Scientist: The target is a ClpS core domain-containing adaptor protein from Ktedonobacterales, possibly just one domain of it: MSNCLPPSLSTQLETAQREALPQTHVEPLRPHAVILHRDEYHYDRLDYVAEALMTVVGVLSLERARGIAEAAFTIGQAVVIVCPMETAEHYQECLSTYGLTVTVEAK

The starting binder is a nanobody: QVQLVESGGGSVQAGGSLRLSCAASGVTDSISIMGWFRQAPGKQREFVAAIHLSLDVIYYADSVKGRFTITRDNAKNTMYLQMDSLKPEDTAVYYCNAVYFEDSNGPYTYWGQGTQVTVSS

Modelled complex:
């Protein structure tokens, strides 16, 4: 289990300590779509795909994860989640360790 | 077992409209996704539109977005495809599709017989 864990409590502490009035100028983070593709290894194992999606993308319910897997099988691909680039690349990397075919596309 | 019957195909001029219907019968309460695919002569079958029945999520191919609308009448177990602003490249046999998913036995895919849509310039 390498680095495929959800965000930790340390993020909450950093948020609570921010009190500065002016914010530094930062460019908005571009949303990125994490896209699951149908592949030959998993096309008949939706329970495995749904479990992998839930484990890596912890906000997904079982119903949503199964629906994403079903759509990818039927259509050829489905969006898993839209999120900032660094998070999307992390999800892609983690889902790949489960043998899933996943891409990231800027929105 | 599921049976799918398409209807509503025909010939129209470019810019015209058609409405396809797909009636489902048999053991239909397990269907997860229903949709439409099409196949032009000499080409591979391509996705057109689908609806995930439990999530109420609708999908369209980019080539038909804004022109085609998929709907479903749950009481009649019937899915419709309203096709507006038709173009000659929409000419194809349109197939209704339904997929039922089972965890241990894999998906079961059902196809209708197809209905011809012809769009002339």
């Amino acid at each position: 289990m390498s680095n495929c864990l959800p965000p930790s409590l340390s993020t909450q502490l950093e948020t609570a300590q921010r009190e500065a009035l002016p914010q530094t100028h930062v460019e908005p983070l571009r949303p990125h779509a994490v896209i699951l593709h149908r592949d030959e290894y998993h096309y008949d194992r939706l329970d495995y795909v749904a479990e992998a999606l839930m484990t890596v993308v912890g906000v997904l319910s079982l119903e949503r994860a199964r629906g994403i897997a079903e759509a990818a099988f039927t259509i050829g691909q489905a969006v898993v989640i839209v999120c900032p680039m660094e998070t999307a690349e992390h999800y892609q990397e983690c889902l790949s360790t489960y043998g899933l075919t996943v891409t990231v596309e800027a929105k | 077992q599921v049976q799918l019957v398409e209807s509503g195909g025909g010939s129209v001029q470019a810019g015209g409209s058609l409405r396809l219907s797909c009636a489902a019968s048999g053991v239909t309460d397990s269907i997860s996704i229903m949709g439409w695919f099409r196949q032009a002569p000499g080409k591979q079958r391509e996705f057109v539109a689908a609806i995930h029945l439990s999530l109420d999520v609708i999908y369209y191919a980019d080539s038909v977005k804004g022109r085609f609308t998929i709907t479903r009448d749950n009481a009649k177990n019937t899915m419709y495809l309203q096709m507006d602003s038709l173009k000659p490249e929409d000419t194809a046999v349109y197939y209704c599709n339904a997929v039922y998913f089972e965890d241990s036995n894999g998906p079961y895919t059902y196809w209708g017989q197809g209905t011809q849509v012809t769009v002339s310039s």

Where do they meet?

Colleague: At a mostly helical patch, running from the target's Glu63 to Ile75 and taking in Asp44 to Asp47 and Ala78. All three binder CDR loops reach it, as does framework Phe47. Numbering is sequential along each chain, with no antibody scheme. Nothing here has been made or assayed, so structures and outcomes alike are predictions. Each candidate is built on the best design so far, the incumbent, and compared with it.

Scientist: What happens with the binder substitutions S32N, F101I and G106P?

Colleague: That candidate is far inferior by the score, with no reliable pose. Phe101 in CDR3 had rested against the target's Leu46, Glu70 and Phe73, while Ser32 and Gly106 only grazed the target. Losing the ring is a plausible cause, but these substitutions can't be separated.

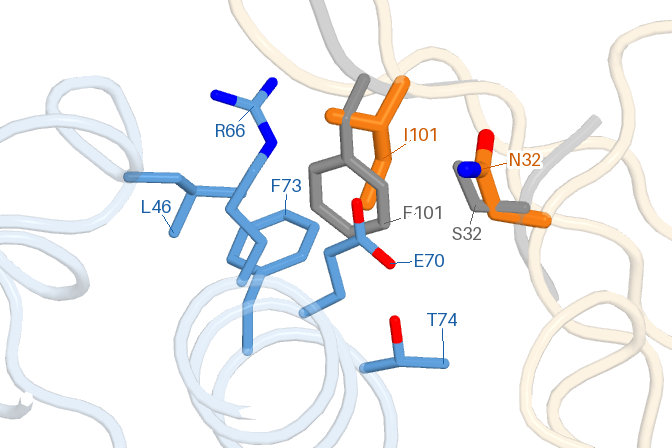
F101I and S32N near target Leu46, Glu70 and Phe73, with old side chains gray, new ones orange and target residues blue. Dashes in these pictures mark polar contacts in a single prediction; the text goes by what most predictions agree on, which may be fewer bonds.

Scientist: And L55I with S104P?

Colleague: Superior by the score, so this pair becomes the incumbent. In CDR2, Leu55 lay against the target's Glu63 and Gly67, and isoleucine reaches Arg64 too. Neither serine nor proline at 104 makes lasting contact, though proline may stiffen CDR3. Either substitution could be responsible.

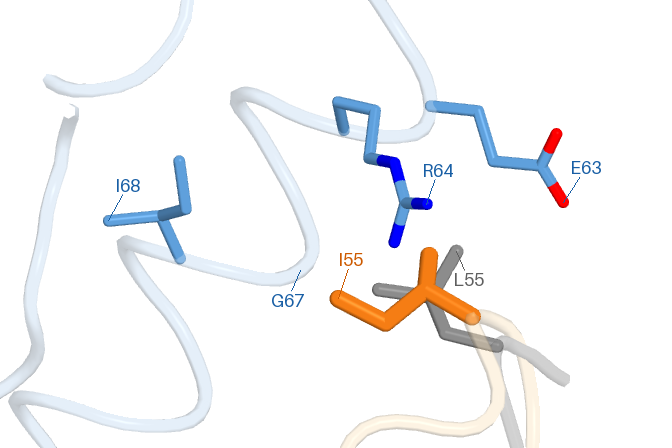
L55I beside target Glu63, Arg64 and Gly67.

Scientist: What about N105H?

Colleague: The score is essentially unchanged, and the incumbent stays. Neither side chain at this CDR3 position holds on to the target. The binder's Asp103 gains a hydrogen bond to the backbone of target Asp47, without evident benefit.

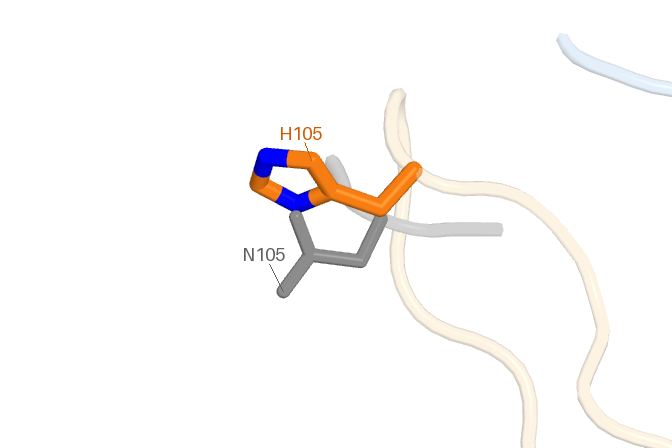
N105H, with no target residue near enough to draw.

Scientist: Suppose S54A, I55L and P107R go in together.

Colleague: The result is far inferior by the score. Ala54 loses serine's faint touch on target Glu63, and Leu55 keeps isoleucine's partners. Arg107 in CDR3 retains proline's contact with target Phe73 and adds Tyr43, while binder Asn105 bonds to the Leu46 backbone. These contacts don't explain the drop.

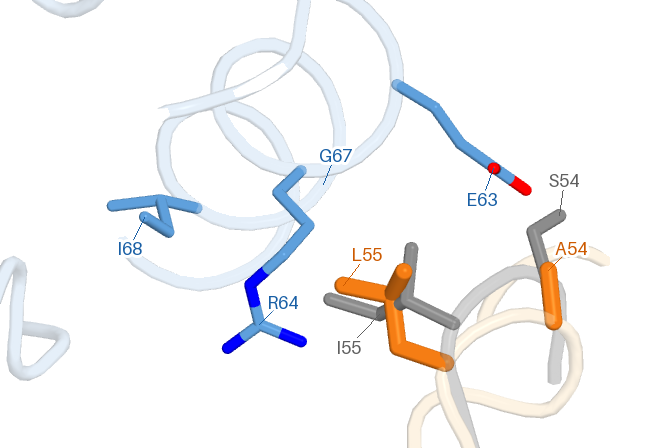
I55L and S54A near target Glu63, Arg64 and Gly67.

Scientist: How does I55V fare?

Colleague: It is about level by the score, so Ile55 remains. The shorter valine keeps target Glu63 but lets go of Arg64 and Gly67, which suggests those two contacts are dispensable. Like isoleucine, it branches at the beta carbon, next to the backbone.

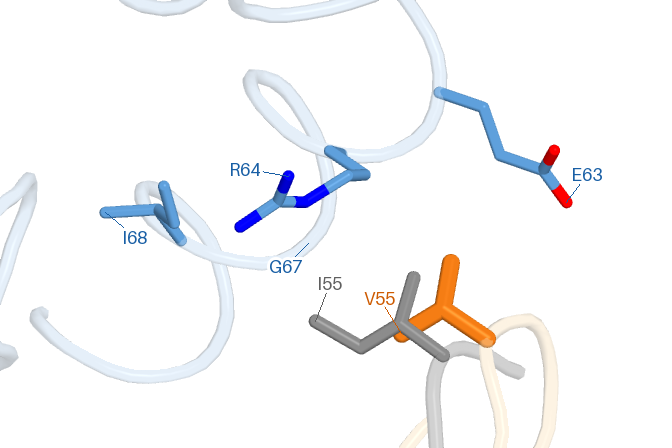
I55V beside target Glu63, Arg64 and Gly67.

Scientist: And I55F?

Colleague: By the score, that one is inferior. The ring meets target Glu63 and Gly67 but not Arg64. Valine gives up Arg64 harmlessly, so I suspect bulk or shape suits this helix surface poorly.

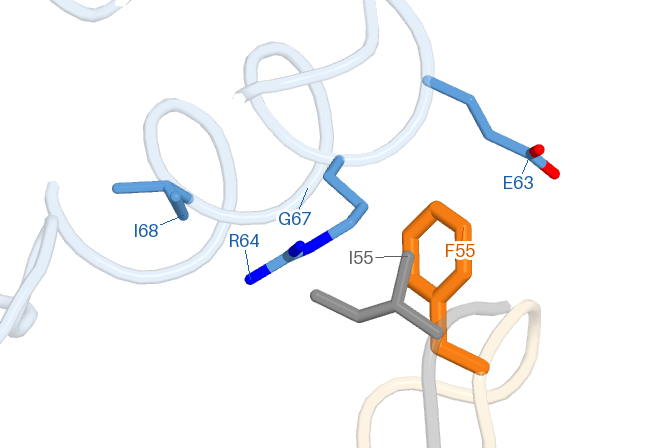
I55F beside target Glu63, Arg64 and Gly67.

Scientist: What does I33Q do?

Colleague: It leaves the candidate far inferior by the score. Ile33 in CDR1 sits against the target's Glu70, Ala71 and Thr74, and with glutamine no dependable pose emerges. A flexible polar amide is probably a poor match for the methyl groups of alanine and threonine.

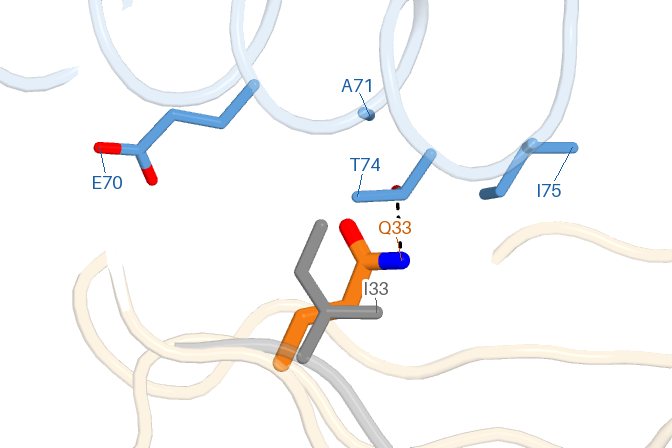
I33Q facing target Glu70, Ala71 and Thr74.

Scientist: And I33V, at the same position?

Colleague: Inferior by the score, though less severely. Valine holds target Thr74 but loses Glu70 and Ala71. It is just as nonpolar in character, but one carbon smaller, so reach seems to matter here as well.

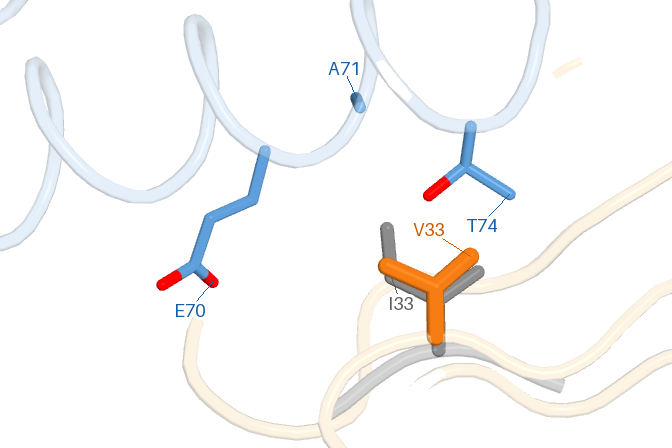
I33V facing target Glu70, Ala71 and Thr74.

Scientist: What comes of F101L?

Colleague: A candidate far inferior by the score, and no trustworthy pose. This time the loss of Phe101 is isolated. Leucine is hydrophobic too, so spanning the target's Leu46, Glu70 and Phe73 apparently takes something broader and flatter.

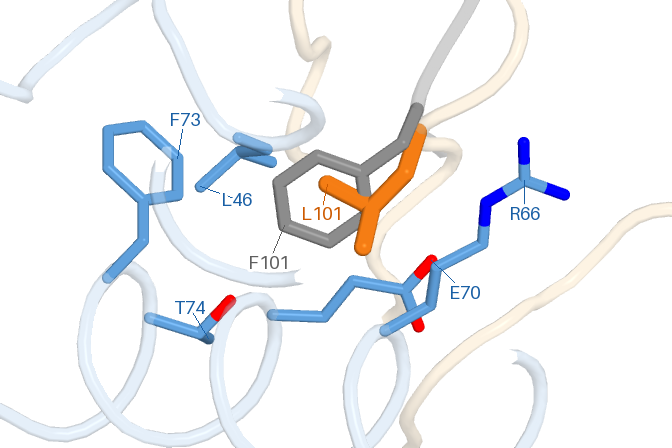
F101L among target Leu46, Glu70 and Phe73.

Scientist: How about H52K?

Colleague: The score rates it far inferior. His52 in CDR2 lies over target Gly67 and hydrogen-bonds to Glu70, whereas lysine yields no convincing pose. Although lysine could in principle pair with glutamate, a compact ring may be what fits over glycine while presenting a donor at the right distance.

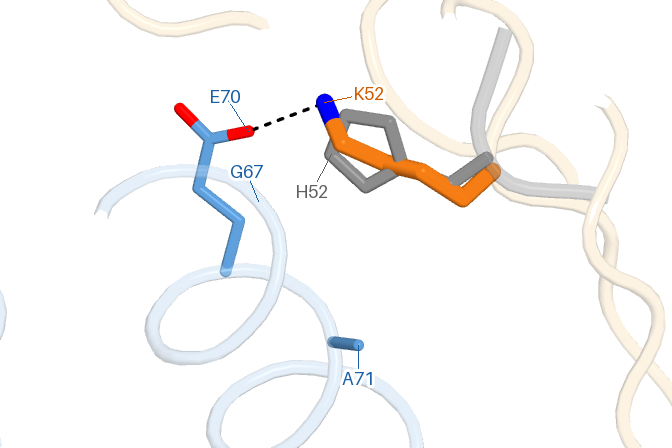
H52K near target Gly67, Glu70 and Ala71.

Scientist: Take V57D with F101H.

Colleague: Together they are far inferior by the score, and the pose is uncertain. Val57 in CDR2 had only brushed target Arg64. Histidine keeps a ring at 101, but a smaller, more polar one, which may cover Leu46 poorly. The new aspartate could share the blame.

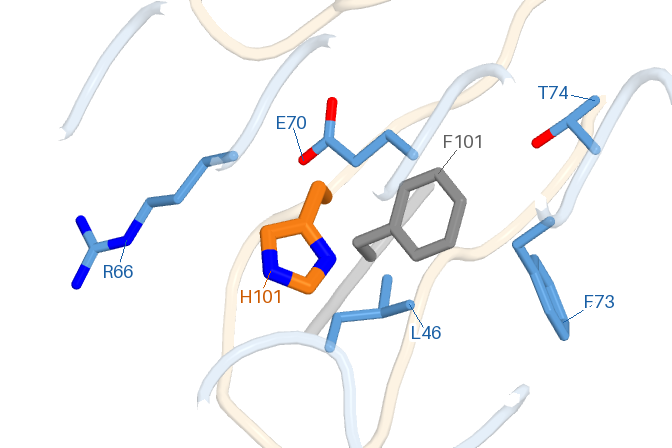
F101H among target Leu46, Glu70 and Phe73.

Scientist: And S32T with I55G?

Colleague: That pair comes out far inferior by the score. In CDR1, Thr32 presses on target Glu70, which serine only skimmed, but Gly55 loses all of isoleucine's contacts. Removing that side chain, and perhaps loosening CDR2, is the likelier cause, though it isn't isolated.

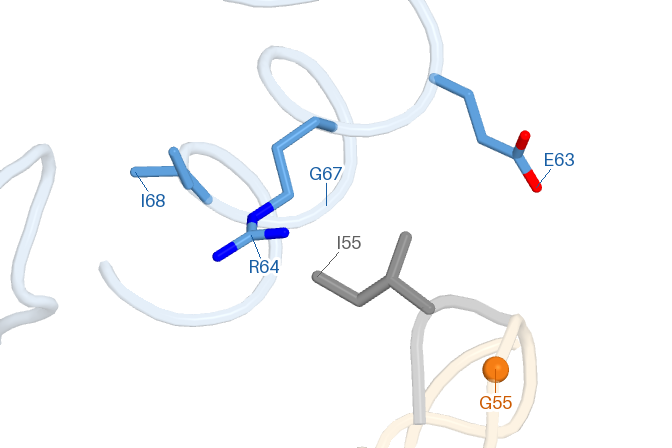
I55G beside target Glu63, Arg64 and Gly67.

Scientist: What of I55L with N97Y?

Colleague: Far inferior by the score, with no settled pose. Asn97, at the base of CDR3, had just reached target Thr74, and a large tyrosine may crowd that spot. The starting design docks with Leu55, so tyrosine is my main suspect.

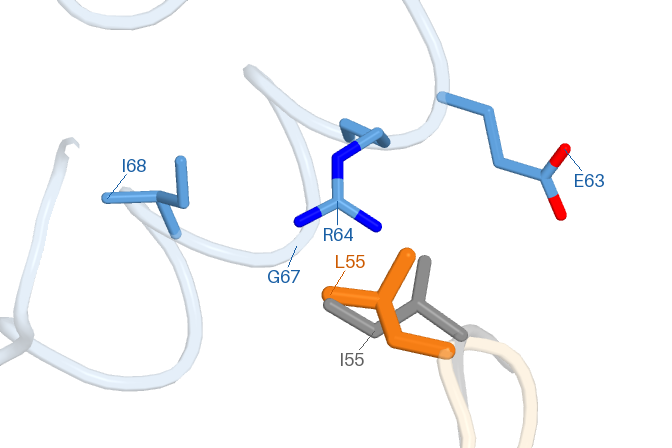
I55L beside target Glu63, Arg64 and Gly67.

Scientist: How does Y59L turn out?

Colleague: On the score, it is far inferior. Tyr59 in CDR2 covers the target's Ala71 and Ile75, while leucine meets Ile75 and Gln77 instead. The binder's Ile33 gains Ile75, but its Asp103 loses a salt bridge to target Arg66. The tyrosine may therefore help set the angle of the whole binder.

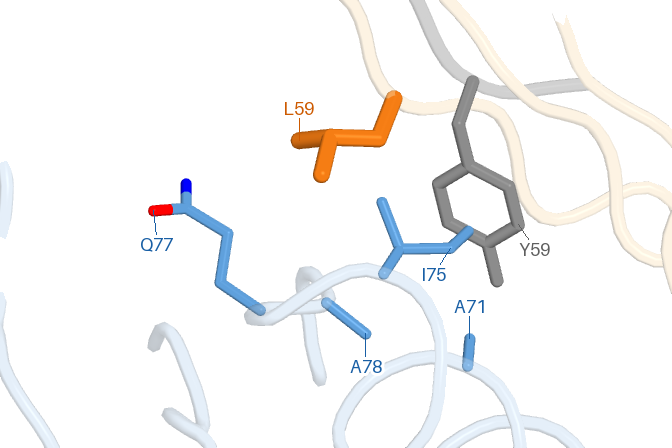
Y59L near target Ala71, Ile75 and Gln77.

Scientist: Consider S32N, I33L and I55L together.

Colleague: The trio is inferior by the score. Asn32 leans more firmly on target Glu70 than serine does, Leu33 keeps all of isoleucine's partners, and Leu55 drops Arg64. The contacts explain little, though losing the beta branch at 55 could matter.

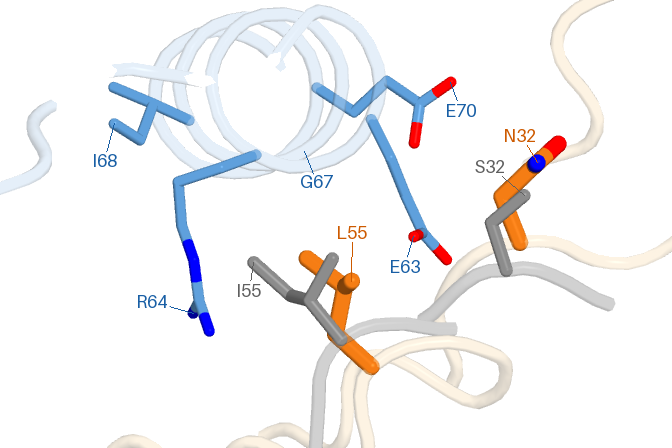
I55L and S32N along target Glu63, Arg64, Gly67 and Glu70.

Scientist: And I33L with I55T?

Colleague: The score shows no real difference, so the incumbent stands. Leu33 again covers the target's Glu70, Ala71 and Thr74, suggesting it is an acceptable stand-in. Thr55, like valine, meets only Glu63. It is polar but also beta-branched, so shape may count for more than hydrophobicity there.

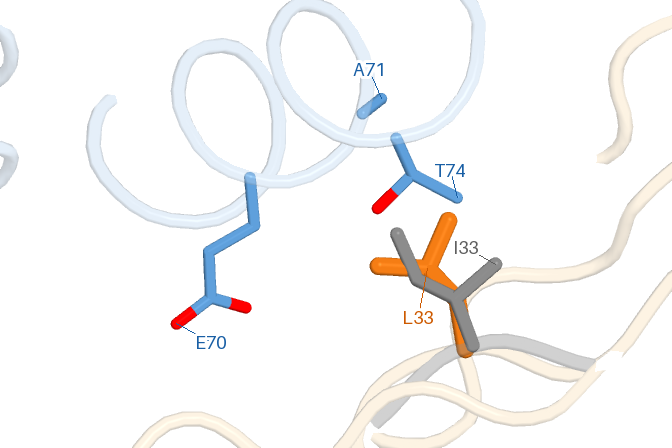
I33L facing target Glu70, Ala71 and Thr74.

Scientist: What happens with I55F and P107L?

Colleague: This candidate is far inferior by the score. Phe55 again misses target Arg64, and Leu107 trades proline's close contact with Phe73 for glancing ones with Tyr43 and Phe73. Since I55F alone costs less, Leu107 probably adds to the loss.

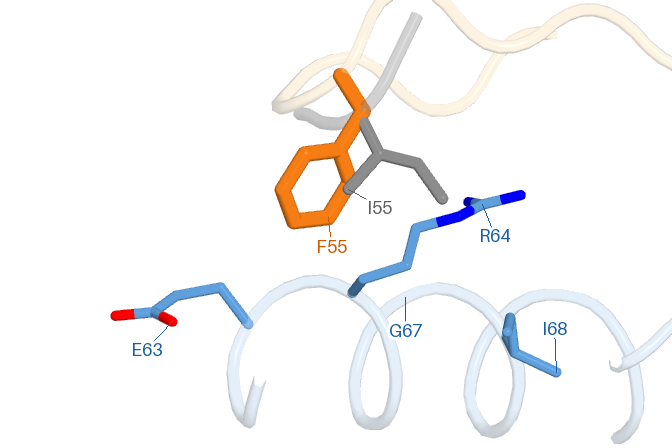
I55F beside target Glu63, Arg64 and Gly67.

Scientist: And S32N, P107R and T109D?

Colleague: They are superior by the score, and all are carried into a new incumbent. Where proline rested on target Phe73, Arg107 hydrogen-bonds to its backbone. Asn32 still only grazes Glu70, and position 109 in CDR3 stays clear of the target. Elsewhere, the binder's Tyr59 gains Ala78, Asn105 gains Asp44, and the Pro104 backbone bonds to Arg66, while Phe101 leaves Phe73. CDR3 seems to resettle, but no single substitution earns the credit. Both S32N and P107R also appear in losing combinations.

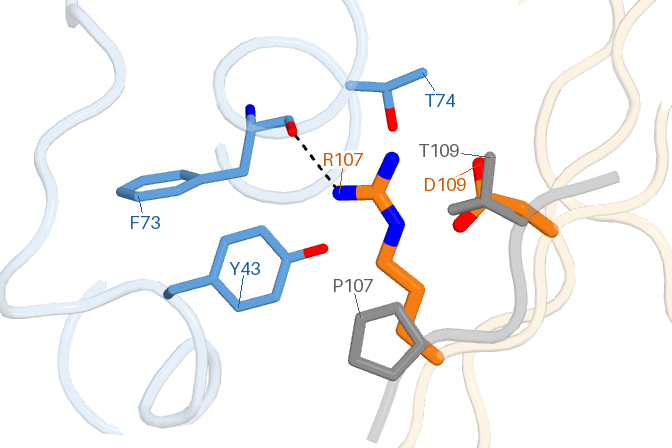
P107R and T109D near target Tyr43, Phe73 and Thr74.

Scientist: What about S54K?

Colleague: By the score it is superior, and it takes over as incumbent. Lys54 in CDR2 is only marginally in contact with target Glu63, as serine was, but the binder's Asn32 now hydrogen-bonds to Glu70. A positive charge near the acidic surface may help from a distance, though no salt bridge appears.

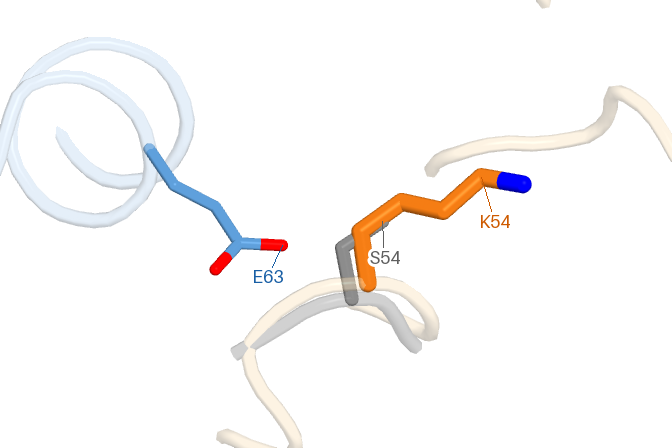
S54K near target Glu63.

Scientist: Which design is best overall?

Colleague: That one, carrying S32N, S54K, L55I, S104P, P107R and T109D. It is far superior to the start by the score, and its interface is predicted with confidence: QVQLVESGGGSVQAGGSLRLSCAASGVTDSINIMGWFRQAPGKQREFVAAIHLKIDVIYYADSVKGRFTITRDNAKNTMYLQMDSLKPEDTAVYYCNAVYFEDPNGRYDYWGQGTQVTVSS

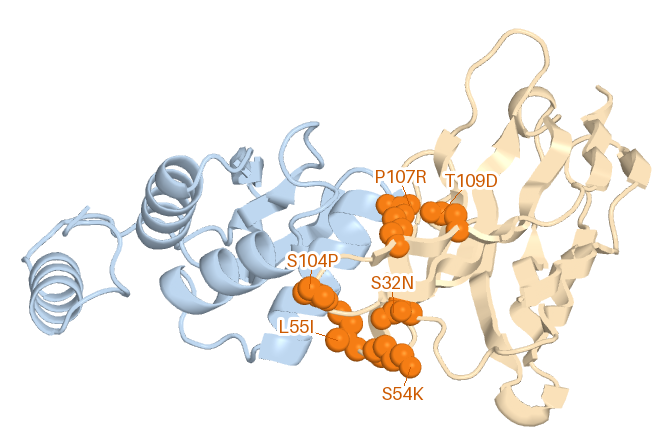
The final complex, with the target pale blue, the binder pale orange and side chains that differ from the start as orange spheres.

Scientist: So what does this target want from a binder?

Colleague: The predictions favor a closely fitted cover for the helix face from Gly67 to Ile75. On the binder, that means phenylalanine at 101 against target Leu46 and Glu70, histidine at 52 over Gly67 and bonded to Glu70, and tyrosine at 59 across Ala71, Ile75 and Ala78. Position 33 suits isoleucine, or probably leucine, against Glu70, Ala71 and Thr74. Binder Phe47 and Ala50 also meet Ile75, but are never varied.

At the edge by target Glu63, the predictions favor a beta-branched residue at binder position 55 and lysine at 54. Polar contacts complete the modelled interface, although their individual worth is unresolved. The binder's Asn32 bonds to Glu70, Pro104 through its backbone to Arg66, Asn105 to Asp47 and the Leu46 backbone, and Arg107 to the Phe73 backbone.

The predictions argue against leucine at 59 or 101, lysine at 52, glutamine or valine at 33, and phenylalanine at 55. Isoleucine or histidine at 101, glycine at 55, tyrosine at 97 and leucine at 107 also look best avoided, though they appear only alongside other substitutions.